Antibody Fv mutants against a Staphylococcaceae DUF2922 protein

The target is a DUF2922 domain-containing protein from Staphylococcaceae.

Target sequence: MAEKLVLTFNTEYDKKFNMTINDPKEGLTQADIVREANKIIAADVLRPSAGKPVSLISAKVIQTDTTVLL

Starting Fv, numbered sequentially along each chain: VH: QVQLVQSGAEVKKPGASVKVSCKAFGYTSTDSLMHWVRQAPGQGLEWVGWIYIKSGKTNYAQKFQGRVTMTRDTSISTAYMELSRLRSDDTAVYYCARDENFGMTLDIWGQGTMVTVSS VL: DIQMTQSPSSVSASVGDRVTIACRASESVLTLVNWYQQRPGKAPQLLIYAEDKLASGVPSRFSGSGSGTDFTLTINSLQPEDFATYYCQQSLSQRVTFGGGTKLEIK

Predicted complex (target, then binder):
């Protein structure tokens, strides 16, 4: 089962910025996710066209099962 | 063994500035935040802001924006908070506190620095 | 900013008592609340983080619970060293906020 963690940030221009992390660690807690989001914001290295991320809005794990039929 | 040691008490007049230092012992990681929290006599805790030790990036509480500057010198494991245009309601004990992992969790606190602003 | 409201502002209790302190956030903070103990004349010390996790060296008579907007700190079988002021703090937002404090006094 492939998993993706999608973090959605509010930006300095009041827009949204999505960041995708492939195959996140098992057992991530809300606290773990918030700590990682805080580190991303504090590092201040991302320059998306929507503006710098300033706060975490949501975090979602998307799970994908692929069944090969041929 | 992990310890934060702050500079000594300060007495200032209104309109002056104060710079408080906070030296870290027992750890060397710069991948952490240093928060500053103040407490007026007989009052509760008030967050002033944080500095990311590695990059120098800061985040200040709105009420201090434009009057506070946080810096650090990683070569001597020391963080600083400078508050300008002091007024009497800035009289408080100022604490530095470590946030080891960006969790907004203040696990080690300095002893506090009393800043008195009197006319 | 997220406001944190503590109640009661003070409480009198005897050694051996069970005390509960409440903290309410102005909006959901998930499970991300810390508690600090401040003895008279001392710096605060981290007591509980992430709602219910004990900081290193904290006795098991301390416990935390809650989620969303309503949180509690419970002290079972009070000891003389527990008479202090307690603060809650939300850790969801990078703009940290504290509750107003609850002073626990000996009866």
């Amino acid at each position: 089962m492939a998993e993706k963690l999608v973090l959605t940030f509010n930006t300095e221009y009041d827009k949204k910025f999505n960041m995708t992390i492939n195959d996140p660690k098992e057992g991530l807690t809300q606290a773990d996710i918030v700590r990682e989001a805080n580190k991303i914001i504090a590092a201040d290295v991302l320059r998306p066209s929507a503006g710098k991320p300033v706060s975490l809005i949501s975090a979602k794990v998307i799970q994908t099962d692929t069944t090969v039929l041929l | 063994q992990v310890q934060l040691v702050q500079s000594g008490a300060e007495v200032k007049k209104p309109g002056a500035s104060v710079k408080v230092s906070c030296k870290a012992f027992g750890y060397t990681s710069t991948d952490s935040l240093m928060h500053w929290v103040r407490q007026a006599p007989g009052q509760g805790l008030e967050w002033v802001g944080w500095i990311y030790i590695k990059s120098g990036k800061t985040n200040y509480a709105q009420k201090f924006q434009g009057r506070v500057t946080m810096t650090r010198d990683t070569s001597i494991s020391t963080a600083y908070m400078e508050l300008s245009r002091l007024r009497s309601d800035d009289t408080a004990v100022y604490y530095c506190a470590r946030d080891e992992n960006f969790g907004m969790t203040l696990d080690i606190w300095g002893q506090g620095t009393m800043v008195t602003v009197s006319s | 900013d997220i406001q944190m409201t503590q109640s009661p502002s003070s409480v009198s209790a005897s050694v051996g008592d069970r005390v509960t302190i409440a903290c309410r956030a102005s909006e959901s903070v998930l499970t991300l609340v810390n508690w600090y103990q401040q003895r008279p004349g001392k710096a605060p010390q981290l007591l509980i983080y992430a709602e219910d996790k004990l900081a290193s060296g904290v006795p098991s008579r301390f416990s935390g619970s809650g989620s969303g907007t309503d949180f509690t700190l419970t002290i079972n079988s009070l000891q003389p060293e527990d008479f202090a002021t307690y603060y809650c703090q939300q850790s969801l937002s990078q703009r940290v906020t504290f509750g107003g404090g609850t002073k626990l006094e000996i009866k």

All structures are computer models, and every effect on binding is predicted from them rather than measured.

The first mutant combines heavy-chain tyrosine 52 to glutamate, heavy-chain phenylalanine 102 to methionine and light-chain leucine 32 to phenylalanine, and computed binding drops sharply. In the parent sequence, heavy-chain Tyr52 lies against target Ala42 and Ala43, while light-chain Leu32 covers target Ala31 and Val34. Heavy-chain Phe102 rests on target Asn38, Lys39 and Ala42, with a backbone hydrogen bond to Asn38. The mutant has no reliably modelled position on this helix, and the loss cannot be assigned to one mutation.

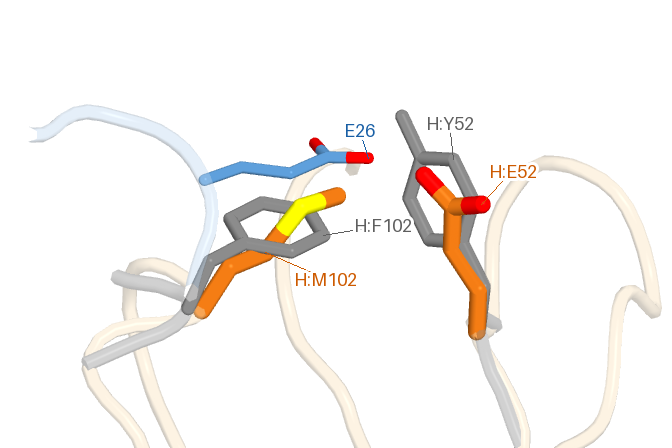
Heavy-chain phenylalanine 102 to methionine and tyrosine 52 to glutamate, with the parent overlaid on the new pose, old side chains in gray, new ones in orange and target Glu26 in blue. Only one of the repeated predictions is pictured each time, with dashes for its possible hydrogen bonds; only those that persist from model to model count as bonds in the text.

Light-chain leucine 30 to phenylalanine leaves computed binding about the same. Both side chains lean on target Gln30, and the ring finds no additional partner. Leucine is retained.

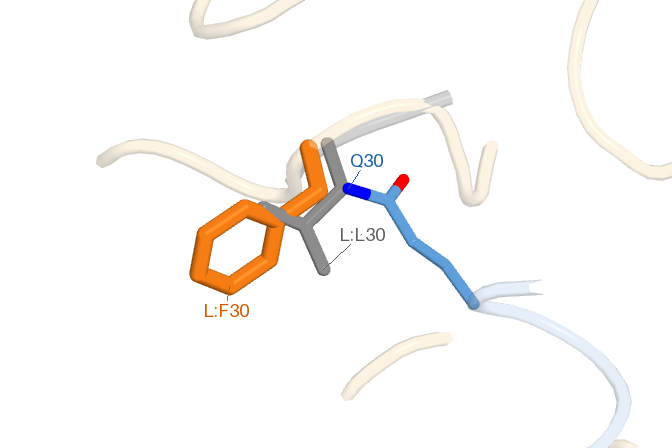
Light-chain leucine 30 to phenylalanine, beside target Gln30.

A mutant with heavy-chain tyrosine 52 to arginine, heavy-chain phenylalanine 102 to arginine and light-chain leucine 92 to glutamine ranks far lower. Light-chain Leu92 only grazes target Val34 in the parent sequence, whereas the two aromatic rings sit firmly on the helix. Positive charges may be poorly suited to a surface of alanines beside target Lys39, although the mutant's placement is too uncertain to confirm this.

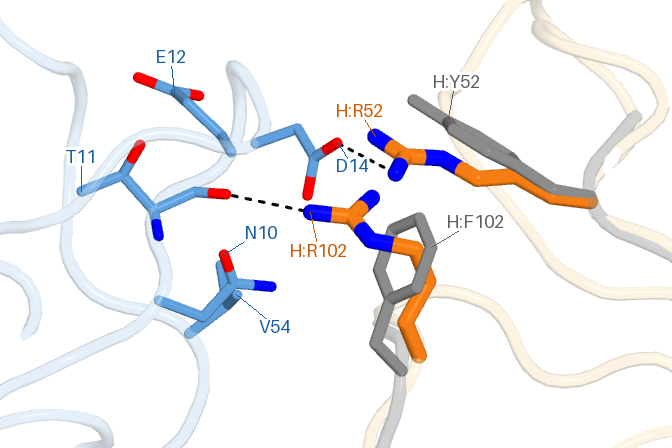
Heavy-chain phenylalanine 102 and tyrosine 52 each to arginine, with the parent overlaid on the new pose, near target Asn10, Thr11, Glu12, Asp14 and Val54.

Computed binding also falls steeply with three heavy-chain mutations: serine 55 to aspartate, asparagine 101 to aspartate and phenylalanine 102 to asparagine. In the parent sequence, Ser55 brushes target Ala42 and Asn101 lies against target Arg35. No dependable pose emerges for the mutant. Replacing a broad nonpolar ring with a small amide is a plausible cause, but the added acids may contribute.

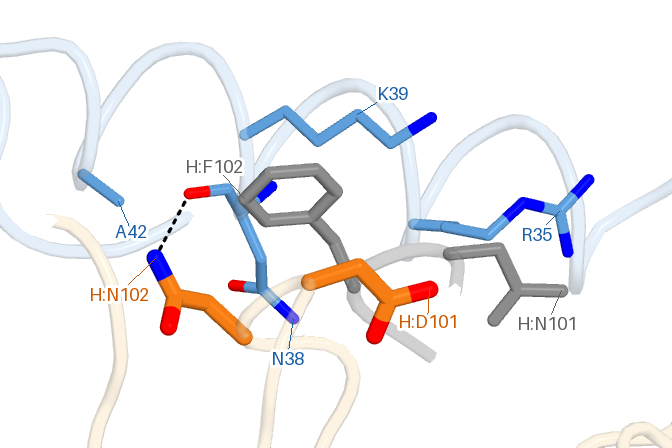
Heavy-chain phenylalanine 102 to asparagine and asparagine 101 to aspartate, with target Arg35, Asn38, Lys39 and Ala42.

Heavy-chain tryptophan 50 to alanine, heavy-chain phenylalanine 102 to aspartate and light-chain leucine 30 to arginine together rank far lower. The mutant lacks two of the rings that surround target Ala42, and its contacts cannot be modelled with confidence. Every large drop so far involves heavy-chain Phe102, which suggests an anchoring role, though other mutations accompany it each time.

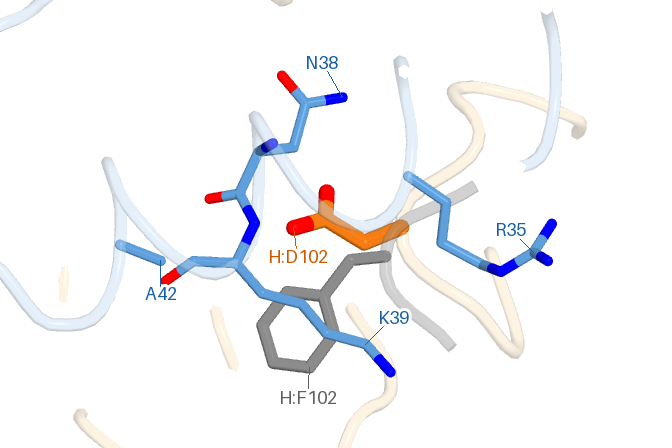
Heavy-chain phenylalanine 102 to aspartate, with target Arg35, Asn38, Lys39 and Ala42.

With light-chain leucine 30 to glycine, computed binding goes up. Position 30 gives up most of its contact with target Gln30, but neighboring light-chain Thr31 gains a backbone hydrogen bond to that residue. The flexibility of glycine may let the CDR-L1 loop settle into a suitable geometry for this bond. This mutant becomes the parent sequence.

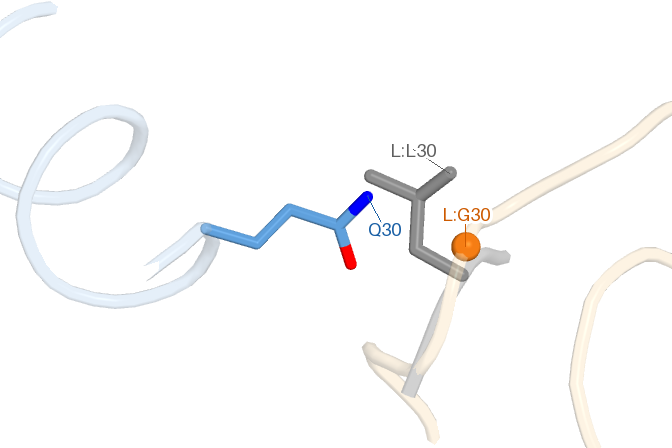
Light-chain leucine 30 to glycine, beside target Gln30.

The next mutant carries heavy-chain lysine 57 to tyrosine, light-chain glycine 30 to lysine and light-chain glutamine 94 to glycine, and it ranks about level with the parent sequence. Heavy-chain position 57 loses its salt bridge to target Asp44, but reaches target Ile41 and no longer holds a positive charge near target Lys52. Light-chain Lys30 rests on target Gln30, while light-chain Gly94 forfeits a hydrogen bond to target Asn38 and contact with Ile41. Heavy-chain Phe102 also picks up target Arg35. Gains and losses may cancel, and none of these mutations is kept.

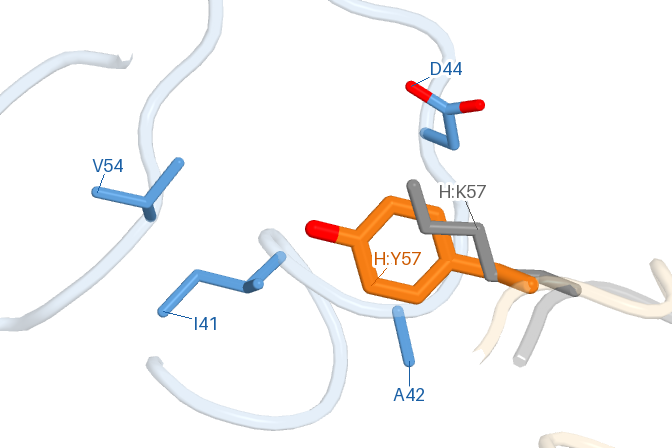
Heavy-chain lysine 57 to tyrosine, with target Ile41, Ala42, Asp44 and Val54.

Heavy-chain lysine 57 to aspartate sends computed binding down. The salt bridge with target Asp44 gives way to two neighboring negative charges, and contact with target Ala42 disappears. Since neutral tyrosine is tolerated in the preceding combination, repulsion may matter more than the missing bridge.

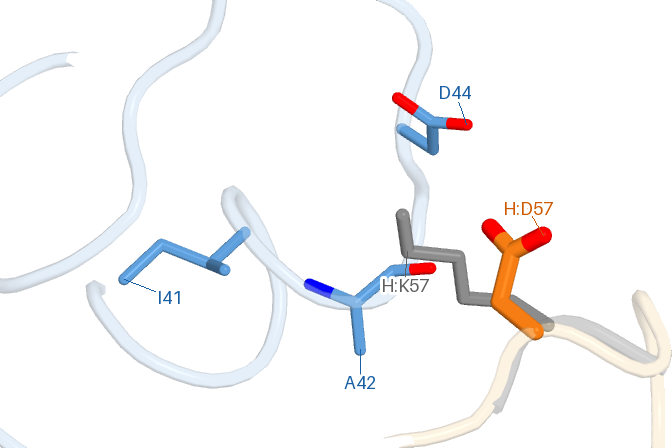
Heavy-chain lysine 57 to aspartate, with target Ile41, Ala42 and Asp44.

Changing light-chain leucine 32 to glutamine makes little difference to the ranking. Glutamine touches target Gln30, Ala31 and Val34, just as leucine does in the current parent sequence, which suggests that reach matters more here than polarity. Leucine stays.

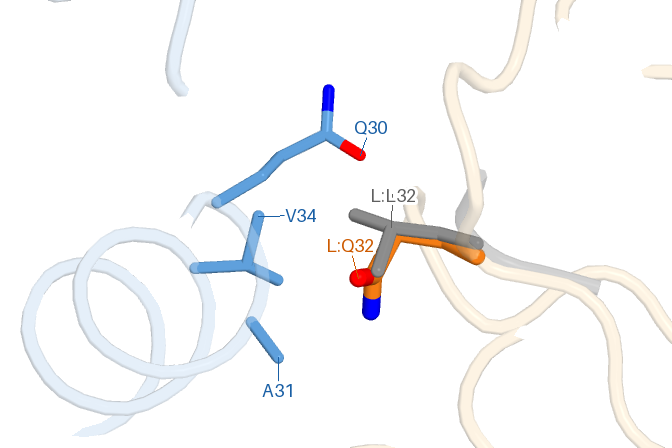
Light-chain leucine 32 to glutamine, with target Gln30, Ala31 and Val34.

Computed binding holds steady with light-chain serine 91 to alanine. Either residue makes only glancing contact with target Val34, so the hydroxyl appears to add little. The mutation is not carried forward.

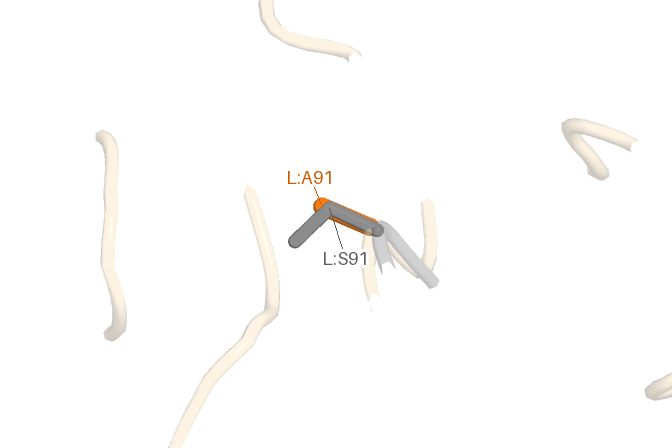
Light-chain serine 91 to alanine, with no target residue near enough to draw.

Light-chain glutamine 94 to threonine ranks about the same as the parent sequence, which remains in place. Threonine keeps the contact with target Ile41 and sits against target Asn38 instead of hydrogen bonding to it. Close packing seems able to substitute for that bond.

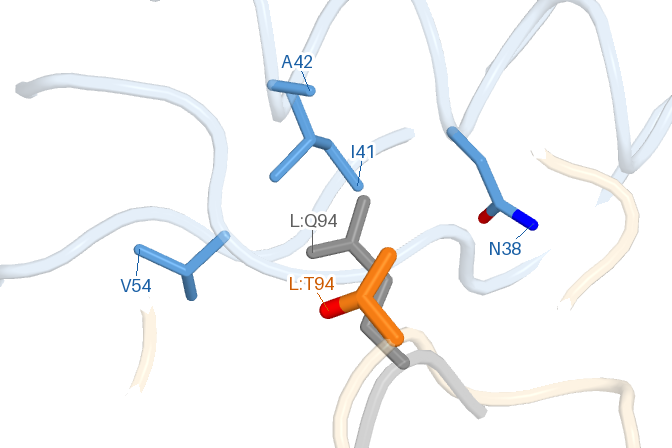
Light-chain glutamine 94 to threonine, with target Asn38, Ile41, Ala42 and Val54.

Combining the heavy-chain mutations aspartate 31 to asparagine, tyrosine 52 to isoleucine and asparagine 101 to serine lowers computed binding greatly. Neutral Asn31 loses the salt bridge to target Lys39, and the shorter Ser101 scarcely reaches target Arg35, although Ile52 still meets target Ala42. Elsewhere, heavy-chain Trp50, heavy-chain Met104 and light-chain Gln94 lose their packing against target Ala42, Asn38 and Ile41, respectively. The interface appears to loosen broadly, with no single mutation identifiable as the cause.

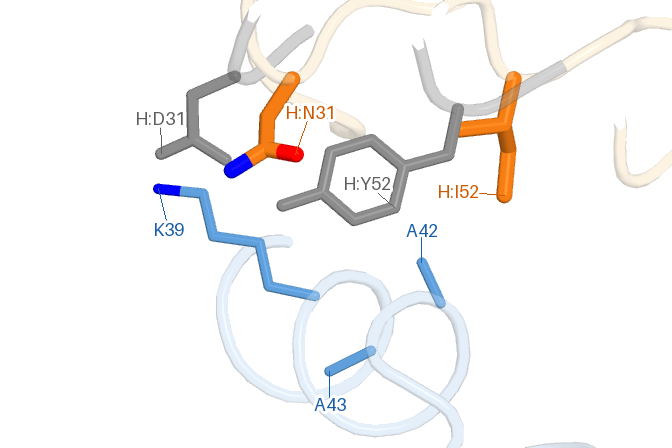
Heavy-chain tyrosine 52 to isoleucine and aspartate 31 to asparagine, with target Lys39, Ala42 and Ala43.

The light-chain leucine 32 to valine mutant ranks far lower. Valine retains target Val34 but loses Gln30 and Ala31, and heavy-chain Met104 shifts from target Asn38 to Ala31, Val34 and Arg35. Given that glutamine is tolerated here, the short, beta-branched valine probably leaves a gap that disturbs the surrounding packing.

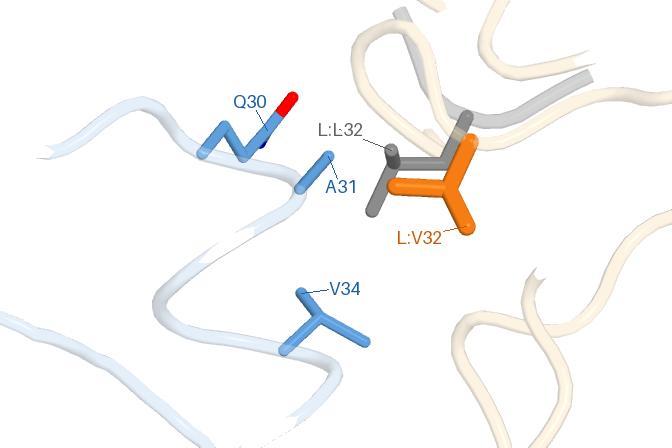
Light-chain leucine 32 to valine, with target Gln30, Ala31 and Val34.

Heavy-chain serine 55 to asparagine, light-chain glutamate 51 to alanine and light-chain glutamine 94 to isoleucine together raise computed binding. Where serine hardly meets the target, heavy-chain Asn55 hydrogen bonds to the backbone of target Ala42 and Ala43. Light-chain Ile94 trades the hydrogen bond to target Asn38 for packing against it and keeps target Ile41. Light-chain position 51 has no persistent target contact before or after. The individual contributions are unresolved, and all three mutations pass into the parent sequence.

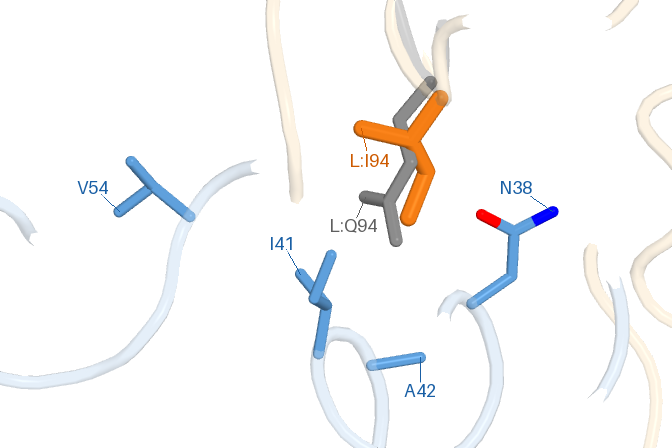
Light-chain glutamine 94 to isoleucine, with target Asn38, Ile41, Ala42 and Val54.

Against this parent sequence, heavy-chain asparagine 55 to methionine ranks lower. Methionine touches target Ala43 but cannot reproduce the hydrogen bonds to the target backbone. Carbonyl groups at the end of a helix often lack partners, which may explain why an amide suits this site.

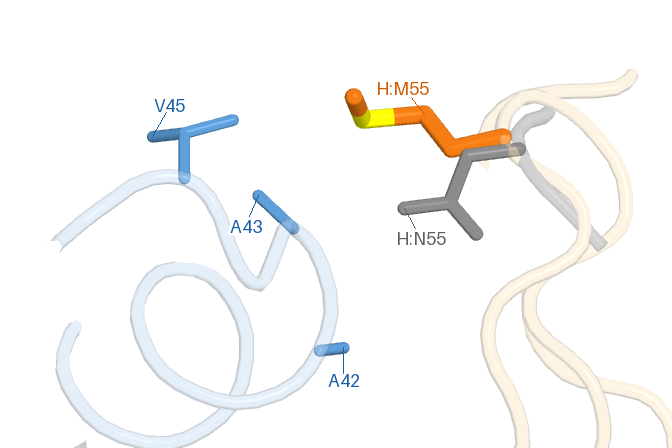
Heavy-chain asparagine 55 to methionine, with target Ala42, Ala43 and Val45.

Mutating heavy-chain threonine 105 to aspartate moves computed binding up. Threonine has no stable partner on the target, whereas aspartate forms a salt bridge with target Arg35. Heavy-chain Lys57 also regains contact with target Ala42. The new charge pair is the likely source of the gain, and this mutant becomes the parent sequence.

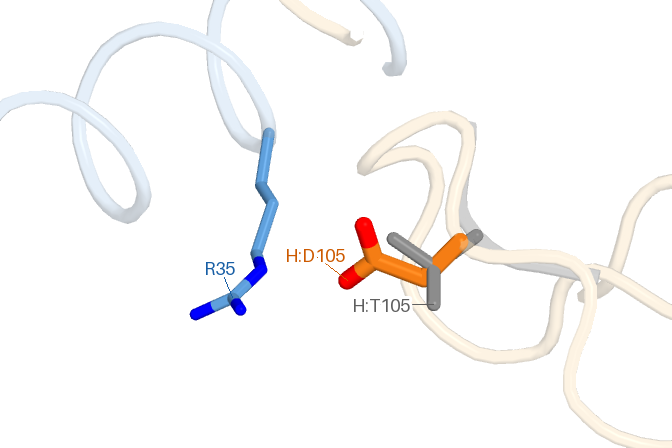
Heavy-chain threonine 105 to aspartate, beside target Arg35.

With heavy-chain phenylalanine 102 to tryptophan, light-chain threonine 31 to glutamine and light-chain isoleucine 94 to threonine, the mutant ranks far lower. Heavy-chain Trp102 keeps the backbone hydrogen bond to target Asn38, but its larger ring meets target Arg35 and leaves Ala42. Light-chain Gln31 retains only the backbone hydrogen bond to target Gln30, and light-chain Thr94 loses target Ile41. Poorer coverage of the nonpolar end of the helix may be responsible, though the three effects cannot be separated.

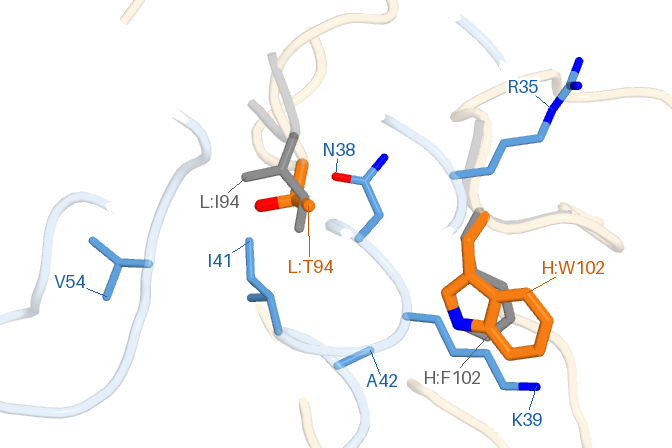
Heavy-chain phenylalanine 102 to tryptophan and light-chain isoleucine 94 to threonine, with target Arg35, Asn38, Lys39, Ile41, Ala42 and Val54.

The best design overall carries heavy-chain Asn55 and Asp105 with light-chain Gly30, Ala51 and Ile94. It ranks far higher than the starting Fv, and its interface is predicted with confidence.

Final sequence: VH: QVQLVQSGAEVKKPGASVKVSCKAFGYTSTDSLMHWVRQAPGQGLEWVGWIYIKNGKTNYAQKFQGRVTMTRDTSISTAYMELSRLRSDDTAVYYCARDENFGMDLDIWGQGTMVTVSS VL: DIQMTQSPSSVSASVGDRVTIACRASESVGTLVNWYQQRPGKAPQLLIYAADKLASGVPSRFSGSGSGTDFTLTINSLQPEDFATYYCQQSLSIRVTFGGGTKLEIK

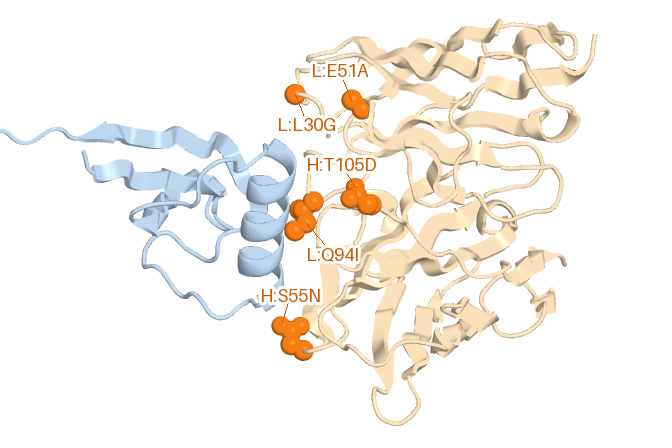
The whole final complex, with the target in pale blue, the Fv in pale orange and side chains that differ from the start as orange spheres.

The predictions favor a binder that covers the target helix from Gln30 to Ala43 and pairs with the charges around it. Aromatic heavy-chain Trp50, Tyr52 and Phe102 enclose target Ala42, although the evidence for them comes only from combined mutations. Heavy-chain Met104 and light-chain Ile94 cover target Asn38, and the latter also reaches Ile41. Light-chain position 32 needs the reach of leucine or glutamine, and glycine is preferred to leucine at light-chain position 30, beside the hydrogen-bonding Thr31. On the heavy chain, the favored polar residues are an amide at 55 for the target backbone, acids at 31 and 105 for target Lys39 and Arg35, and lysine at 57 for target Asp44. The predictions argue against valine at light-chain position 32, aspartate at heavy-chain position 57, methionine at heavy-chain position 55, and combinations that replace the central aromatic residues.